# Design review: a minibinder for a Rieske domain

The target is a Rieske 2Fe-2S domain-containing protein from Actinomycetota: MEAAGTFTAVVATAELRPGFLTTHWVEDRELIVATTTDGFHVYDATCPHSDFQLVSGRLPRGCLVECPMHGARFDAATGEVVKGPAKDPLDPIESRVIDGTLEVLVDWI

The starting design is a 92-residue minibinder: RGIIERLPEAERRAFRELLRRLLEALRRQEDVDSEEAYSRALRMIAEIIYALREFKDLHREAAETANRLPRDNPEPRSYRRAVLRYAEELLR

Predicted complex (target, then binder):
């Protein structure tokens, strides 16, 4: 079996600030990066409750991702639902940091 | 040229009306310093971006501009002001 994706550069980590969510386009897919004191957590930008795209902003309490439309909340580090109405977690994207650059695994072509 | 001028004619009136409604609602809020005030401004940005979802280039342009606002405006009051200014500029 093959079809491994390719890690692609997204942003220099020096540009990421703890307590904030930022959005990025990679290969025609919009992603979010939630930056916490624990590191960088990458997800698809689509809120799993609806078809709204999550937007850049402060993380509530420095550790939650909130959908602005209906107030659903997710743990920034794990993507797990903390407060409805969402029932499914954020959709994680594999990432790594190489030489101060956040990279994500592009496997959606 | 601005985002509104690049929308199809049929969509321009609806988008202007959305912006006016959102501006009025956000301007009304007396609480400008709380987490809730921040969330209201964030919702306005999300609604603006979502309204452009069918127009891929315009959607991306709006999202990229909006992505920069929180970095320069980390506190609720300044973020709210930046969001209001962005929407006002779209209407001009």
């Amino acid at each position: 079996m093959e079809a491994a994706g390719t890690f692609t550069a997204v942003v220099a980590t020096a540009e990421l600030r703890p307590g904030f969510l930022t959005t990025h386009w990679v290969e025609d897919r919009e992603l979010i990066v939630a930056t916490t004191t624990d590191g960088f957590h990458v997800y698809d930008a689509t809120c799993p409750h609806s078809d709204f795209q999550l937007v850049s902003g402060r993380l509530p309490r420095g550790c939650l991702v909130e959908c602005p439309m209906h107030g659903a909340r997710f743990d920034a580090a794990t993507g797990e639902v903390v407060k409805g109405p969402a029932k499914d977690p954020l959709d994680p994207i594999e990432s790594r940091v190489i030489d101060g650059t956040l990279e994500v695994l592009v496997d959606w072509i | 040229r601005g985002i509104i001028e690049r929308l199809p004619e049929a969509e321009r009136r609806a988008f202007r009306e959305l912006l006016r409604r959102l501006l009025e609602a956000l301007r009304r809020q007396e609480d400008v310093d709380s987490e809730e005030a921040y969330s209201r401004a964030l919702r306005m940005i999300a609604e603006i971006i979502y309204a452009l979802r069918e127009f891929k280039d315009l959607h991306r342009e709006a999202a990229e501009t909006a992505n920069r606002l929180p970095r320069d405006n980390p506190e609720p009051r300044s973020y709210r002001r930046a969001v209001l200014r962005y929407a006002e500029e779209l209407l001009r």

The binder's second helix lies against target loop residues Asp51, Phe52, Val55, Pro68 and Met69. Its third helix crosses target strand residues Phe20, Thr23 and Trp25, and both helices reach the target's Ser56–Arg58 stretch. All structures and effects described here come from prediction, not measurement. Each step is compared with the template, the best design so far.

## The central loop and neighbouring strands

The first step, Leu42Thr with Pro70Val, is predicted to improve binding and becomes the template. In helix 2, the smaller Thr42 keeps target Pro68 but lets go of Val55. In helix 3, Val70 covers target Phe20, Ser56 and Gly57 as proline did. These contacts do not explain the gain.

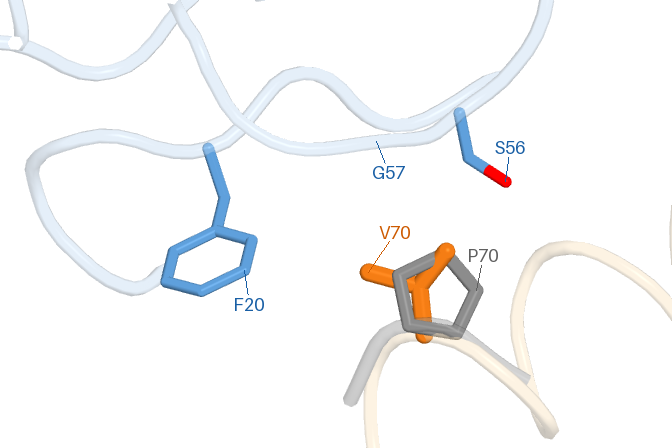
Pro70Val beside target Phe20, Ser56 and Gly57, with the old side chain gray, the new one orange and target residues blue. Each close-up shows one of several predicted models, with close polar atoms joined by dashes; the text goes by what most predictions agree on, which may be fewer bonds.

Ala63Ser with Pro74Ser leaves predicted affinity unchanged, so the template stays. Ser63 adds a hydrogen bond to target Glu30, perhaps worth little where water competes. In the binder's loop, Ser74 retains proline's backbone bond to target Arg58.

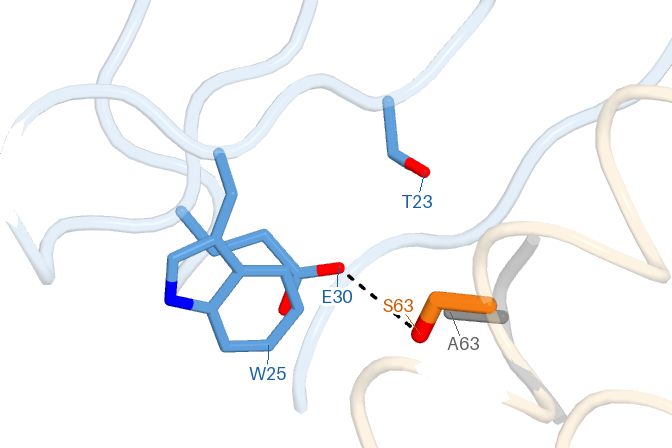
Ala63Ser with target Thr23, Trp25 and Glu30.

Next, Thr42Tyr, Asn67Gln and Arg71Phe bring a predicted gain, and all are carried forward. Where threonine reached only target Pro68, Tyr42 also spans Val55, Ser56 and Gly57 and hydrogen-bonds to the Val55 backbone. Gln67 trades hydrogen bonds with target Thr23 and Ser56 for packing against Thr22 and Ser56. Arg71 only grazed target Arg17, a like charge, whereas Phe71 rests against Arg17, Phe20 and Thr22 and bonds to Arg17 through its backbone. Binder Glu35 also gains a salt bridge to target Arg58. The added aromatic coverage plausibly helps, though no substitution is isolated.

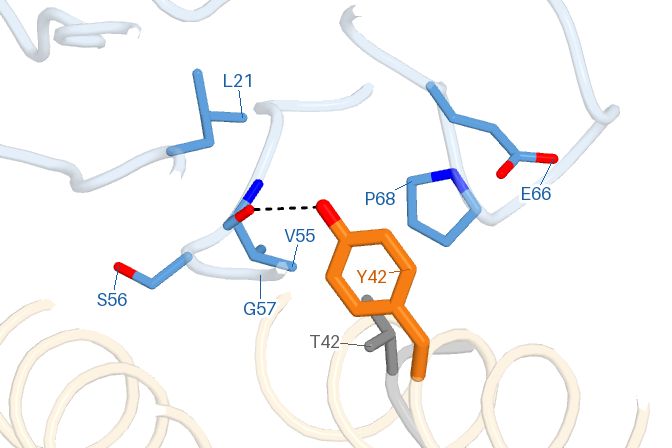
Thr42Tyr among target Leu21, Val55, Ser56, Gly57, Glu66 and Pro68.

Combining Tyr42Phe, Ala46Arg and Val70Leu is predicted to impair binding severely and is not kept. Lacking the hydroxyl, Phe42 loses the backbone bond and touches only target Val55. Arg46 retains target Pro68 but abandons Phe52 and Val55, suggesting that a long, charged side chain fits this nonpolar patch poorly. Leu70 keeps valine's partners and adds target Ser56.

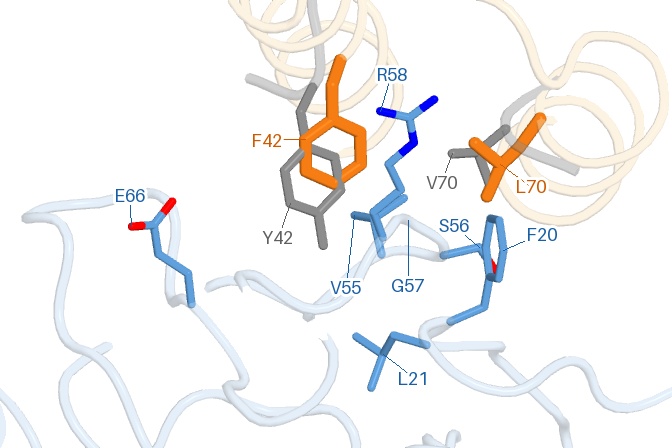
Tyr42Phe and Val70Leu with target Phe20, Leu21, Val55 to Arg58 and Glu66.

## The flanks at target Trp25, Arg17 and Arg58

With Arg60Gln and Pro76Ile, predicted affinity is far lower, and the template stands. Gln60 keeps little of arginine's contact with target Trp25, and Ile76 in helix 4 loses proline's faint touch on target Arg58. The binder repositions, breaking its Glu35 salt bridge. Proline's rigidity may help shape this end of the binder.

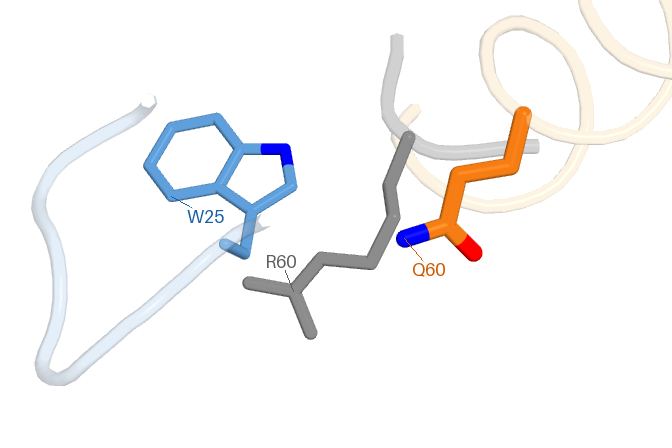
Arg60Gln beside target Trp25.

Arg60Phe plus Phe71Tyr makes no predicted difference and is set aside. Phe60 takes over the contact with target Trp25, so a positive charge seems unnecessary there. Tyr71 preserves the ring's contacts and adds hydrogen bonds to the backbone of target Glu15 and Arg17, without evident benefit.

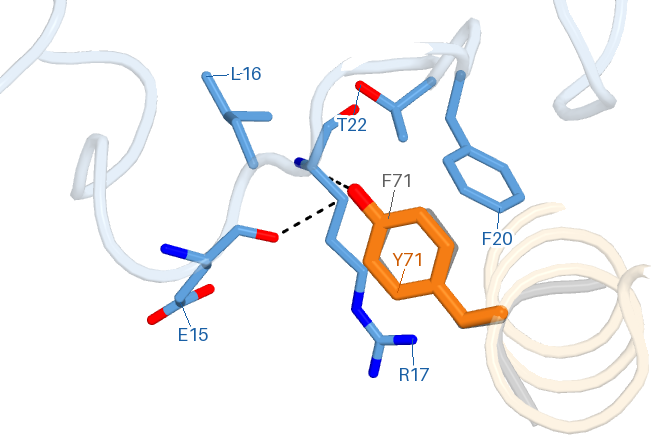
Phe71Tyr with target Glu15, Leu16, Arg17, Phe20 and Thr22.

Tyr38Met, Arg60Pro and Ala66Gly together perform level with the template in silico and are not adopted. Met38, in helix 2, still lies along target Arg58 but loses tyrosine's bond to its backbone. Pro60 leaves target Trp25, while Gly66, like alanine, only brushes target Ser56. Both lost interactions look dispensable, although a new salt bridge from binder Glu75 to target Arg58 may compensate.

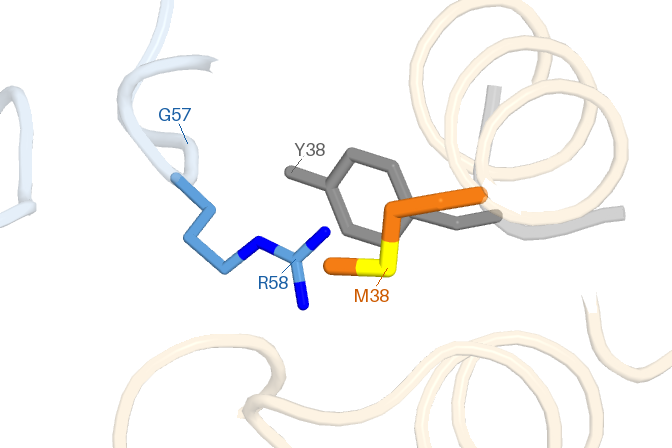
Tyr38Met beside target Gly57 and Arg58.

The variant carrying Tyr38Trp, Arg60Glu and Ala66Ser is predicted to bind more weakly and is dropped. Trp38 covers target Gly57 and Arg58 without the backbone bond, Glu60 still meets target Trp25, and Ser66 remains marginal. Met38 lacked that bond too, so tryptophan's bulk or glutamate's charge may matter more.

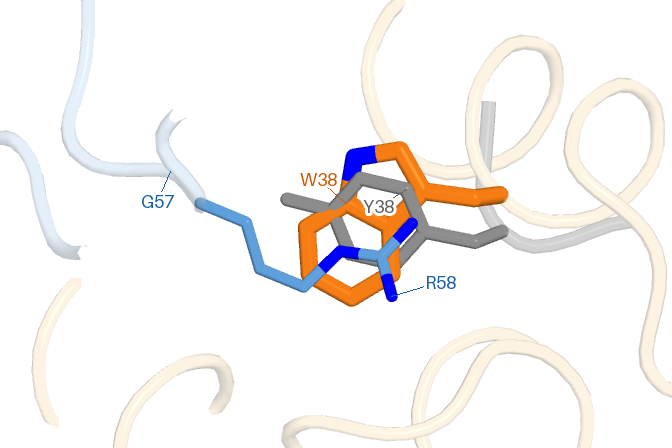
Tyr38Trp beside target Gly57 and Arg58.

## The Phe52 patch and the middle of the interface

Tyr50Asn, Gln67Thr and Pro76Tyr produce a large predicted loss, leaving the template in place. Asn50 stays near target Phe52 but exchanges Asp51 for Gln53. Thr67 keeps target Thr22 and hydrogen-bonds to Thr23 and Ser56, while Tyr76 moves from target Arg58 to Phe20. Binder Phe71 loses its bond to target Arg17. The cause is unclear, though Pro76 is again among the residues replaced.

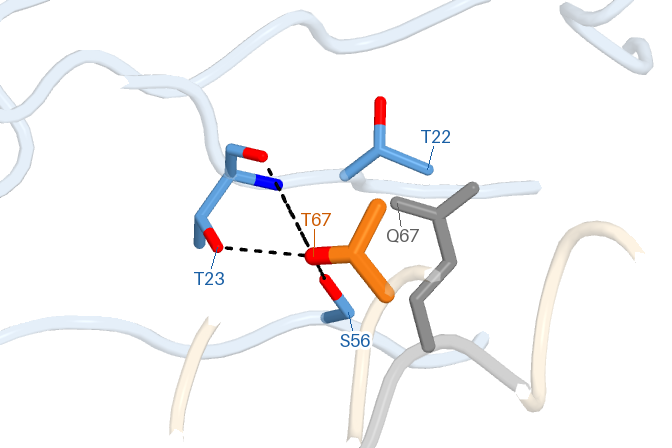
Gln67Thr with target Thr22, Thr23 and Ser56.

Tyr42Asn, Ala46Val and Ala66Ser underperform heavily in silico and are discarded. Asn42 only skims the loop that tyrosine covered and loses the bond to target Val55. Val46 swaps target Phe52 for Met69, and Ser66 changes little. Asparagine is probably too short to stand in for the ring, though valine's extra bulk could contribute.

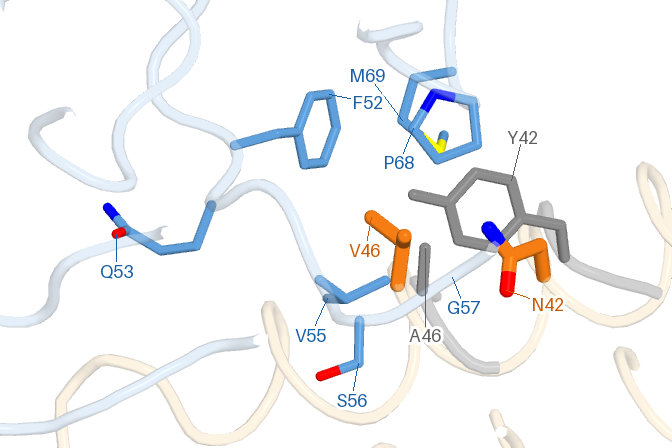
Tyr42Asn and Ala46Val with target Phe52, Gln53, Val55 to Gly57, Pro68 and Met69.

For Ile49Leu with Tyr50Leu, predicted binding holds steady and the template is retained. Leu49 meets target Val55 just as isoleucine did. Leu50 keeps target Phe52 but gives up Asp51, implying that nonpolar contact can suffice without tyrosine's hydrogen bond.

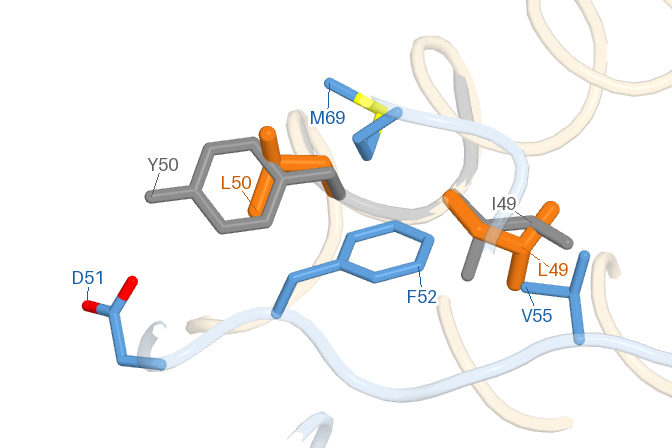
Ile49Leu and Tyr50Leu with target Asp51, Phe52, Val55 and Met69.

Gln67Asp with Val70Ala is predicted to bind much more weakly and is not taken up. Asp67 keeps target Thr22 and Ser56, even adding a hydrogen bond to Ser56, and Ala70 still touches target Phe20 and Gly57. Binder Tyr42, Lys56 and Pro74 lose contact with target Ser56, Trp25 and Phe20, respectively. Shielding aspartate's charge from water could be costly.

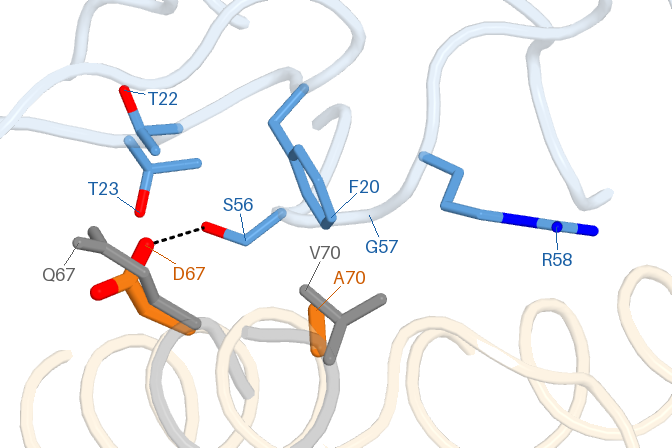
Gln67Asp and Val70Ala with target Phe20, Thr22, Thr23 and Ser56 to Arg58.

## Around target Gly57 and Phe20

After Tyr42Val, Arg53Leu and Pro74Ala, predicted affinity is far lower, so the template continues. The variant cannot be placed reliably, leaving its contacts unknown. In the template, binder Arg53 has no stable partner and Pro74 meets target Phe20 and Arg58. Valine offers neither the reach nor the hydroxyl of Tyr42, one plausible cause.

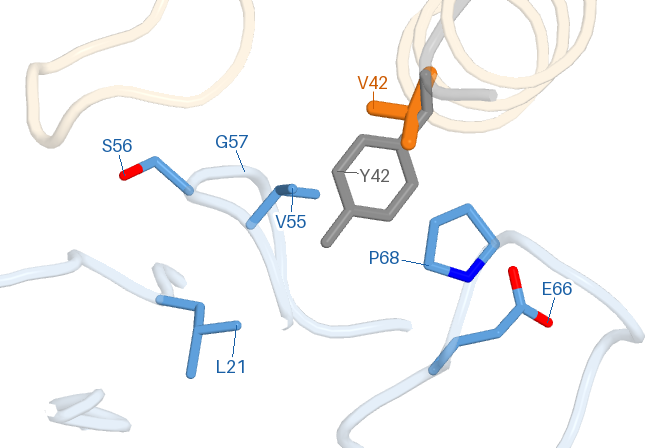
Tyr42Val among target Leu21, Val55, Ser56, Gly57, Glu66 and Pro68.

Val70Pro with Phe71His gives a predicted loss and is passed over. Pro70 keeps valine's partners and adds target Ser56, but proline can strain a helix. The smaller, more polar His71 holds target Arg17 and Phe20 while losing Thr22. Either effect could be responsible.

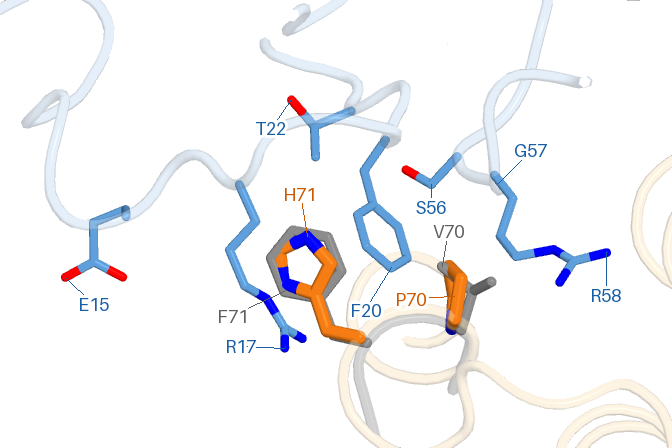
Val70Pro and Phe71His with target Glu15, Arg17, Phe20, Thr22 and Ser56 to Arg58.

Glu35Met and Tyr38Gln are predicted to impair binding sharply and are not retained. No dependable arrangement of the complex emerges. Both original residues engage target Arg58, and methionine cannot form Glu35's salt bridge, so disturbing both together may loosen this edge.

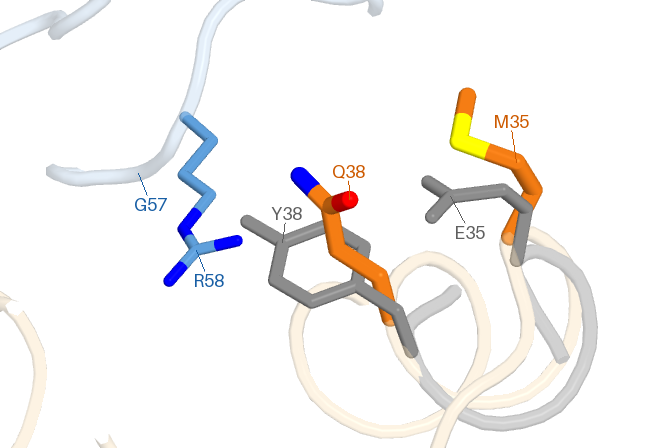
Glu35Met and Tyr38Gln beside target Gly57 and Arg58.

Tyr50His with Val70Ala is neutral in silico and does not replace the template. His50, like leucine, keeps target Phe52 without Asp51, and Ala70 maintains target Phe20 and Gly57. Binder Tyr42, Lys56 and Pro74 lose the same contacts as with Gln67Asp and Val70Ala, which points to aspartate as the likelier cause of that earlier loss.

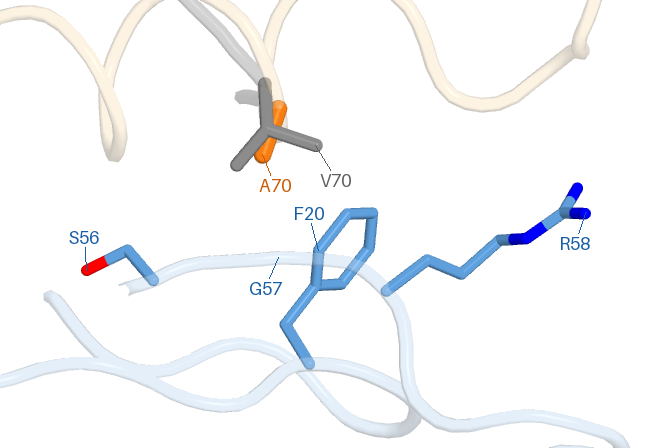
Val70Ala with target Phe20, Ser56, Gly57 and Arg58.

Tyr42Arg, Arg60Pro and Gln67Leu lead to a steep predicted loss and are discarded. The binder's position is too uncertain to assign contacts. Pro60 was tolerated earlier, so suspicion falls on a charge replacing the ring beside target Val55 and Pro68, or on nonpolar leucine facing target Thr22 and Ser56.

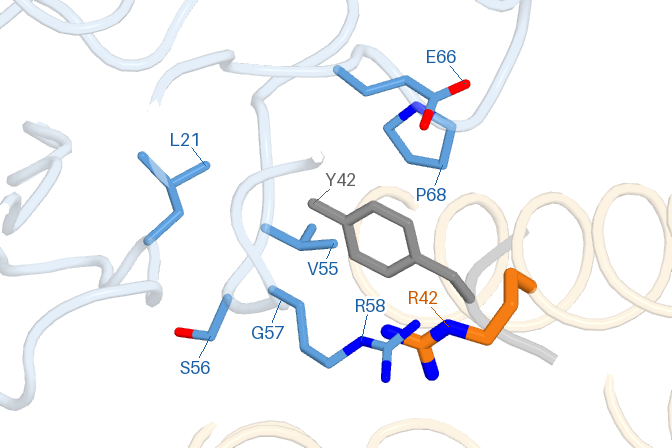
Tyr42Arg, laid onto the template's pose, with target Leu21, Val55 to Arg58, Glu66 and Pro68.

## What the target asks of a binder

The best design carries Leu42Tyr, Asn67Gln, Pro70Val and Arg71Phe, and is predicted to bind far more tightly than the start, with a confidently modelled interface: RGIIERLPEAERRAFRELLRRLLEALRRQEDVDSEEAYSRAYRMIAEIIYALREFKDLHREAAETAQRLVFDNPEPRSYRRAVLRYAEELLR

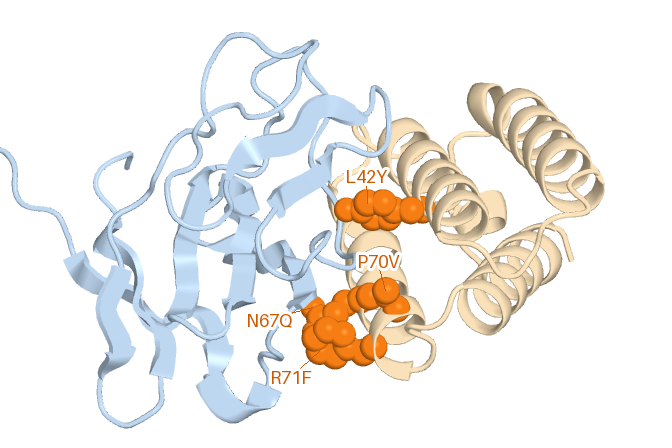
The final complex, with the target pale blue, the binder pale orange and side chains that differ from the start as orange spheres.

The predictions favor tyrosine at binder position 42, covering target Val55 to Gly57 and Pro68 and bonding to the Val55 backbone. Every variant replacing it fares far worse, though each carries other substitutions. They also favor phenylalanine or tyrosine at 71 against target Arg17, Phe20 and Thr22, neutral glutamine at 67, and valine or alanine at 70. Alanine at 46 and nonpolar Ile49 or Leu49 suit the patch around target Val55, while Glu35 with Tyr38 or Met38 suits target Arg58.

Binder positions 50 and 60 are more forgiving: tyrosine, leucine or histidine can face target Phe52, and the contact from 60 to target Trp25 appears optional. On the evidence of combined substitutions, the predictions disfavor larger residues at 46, aspartate at 67, replacing Pro76, and changing both Glu35 and Tyr38. Extra hydrogen bonds at the rim bring no predicted gain.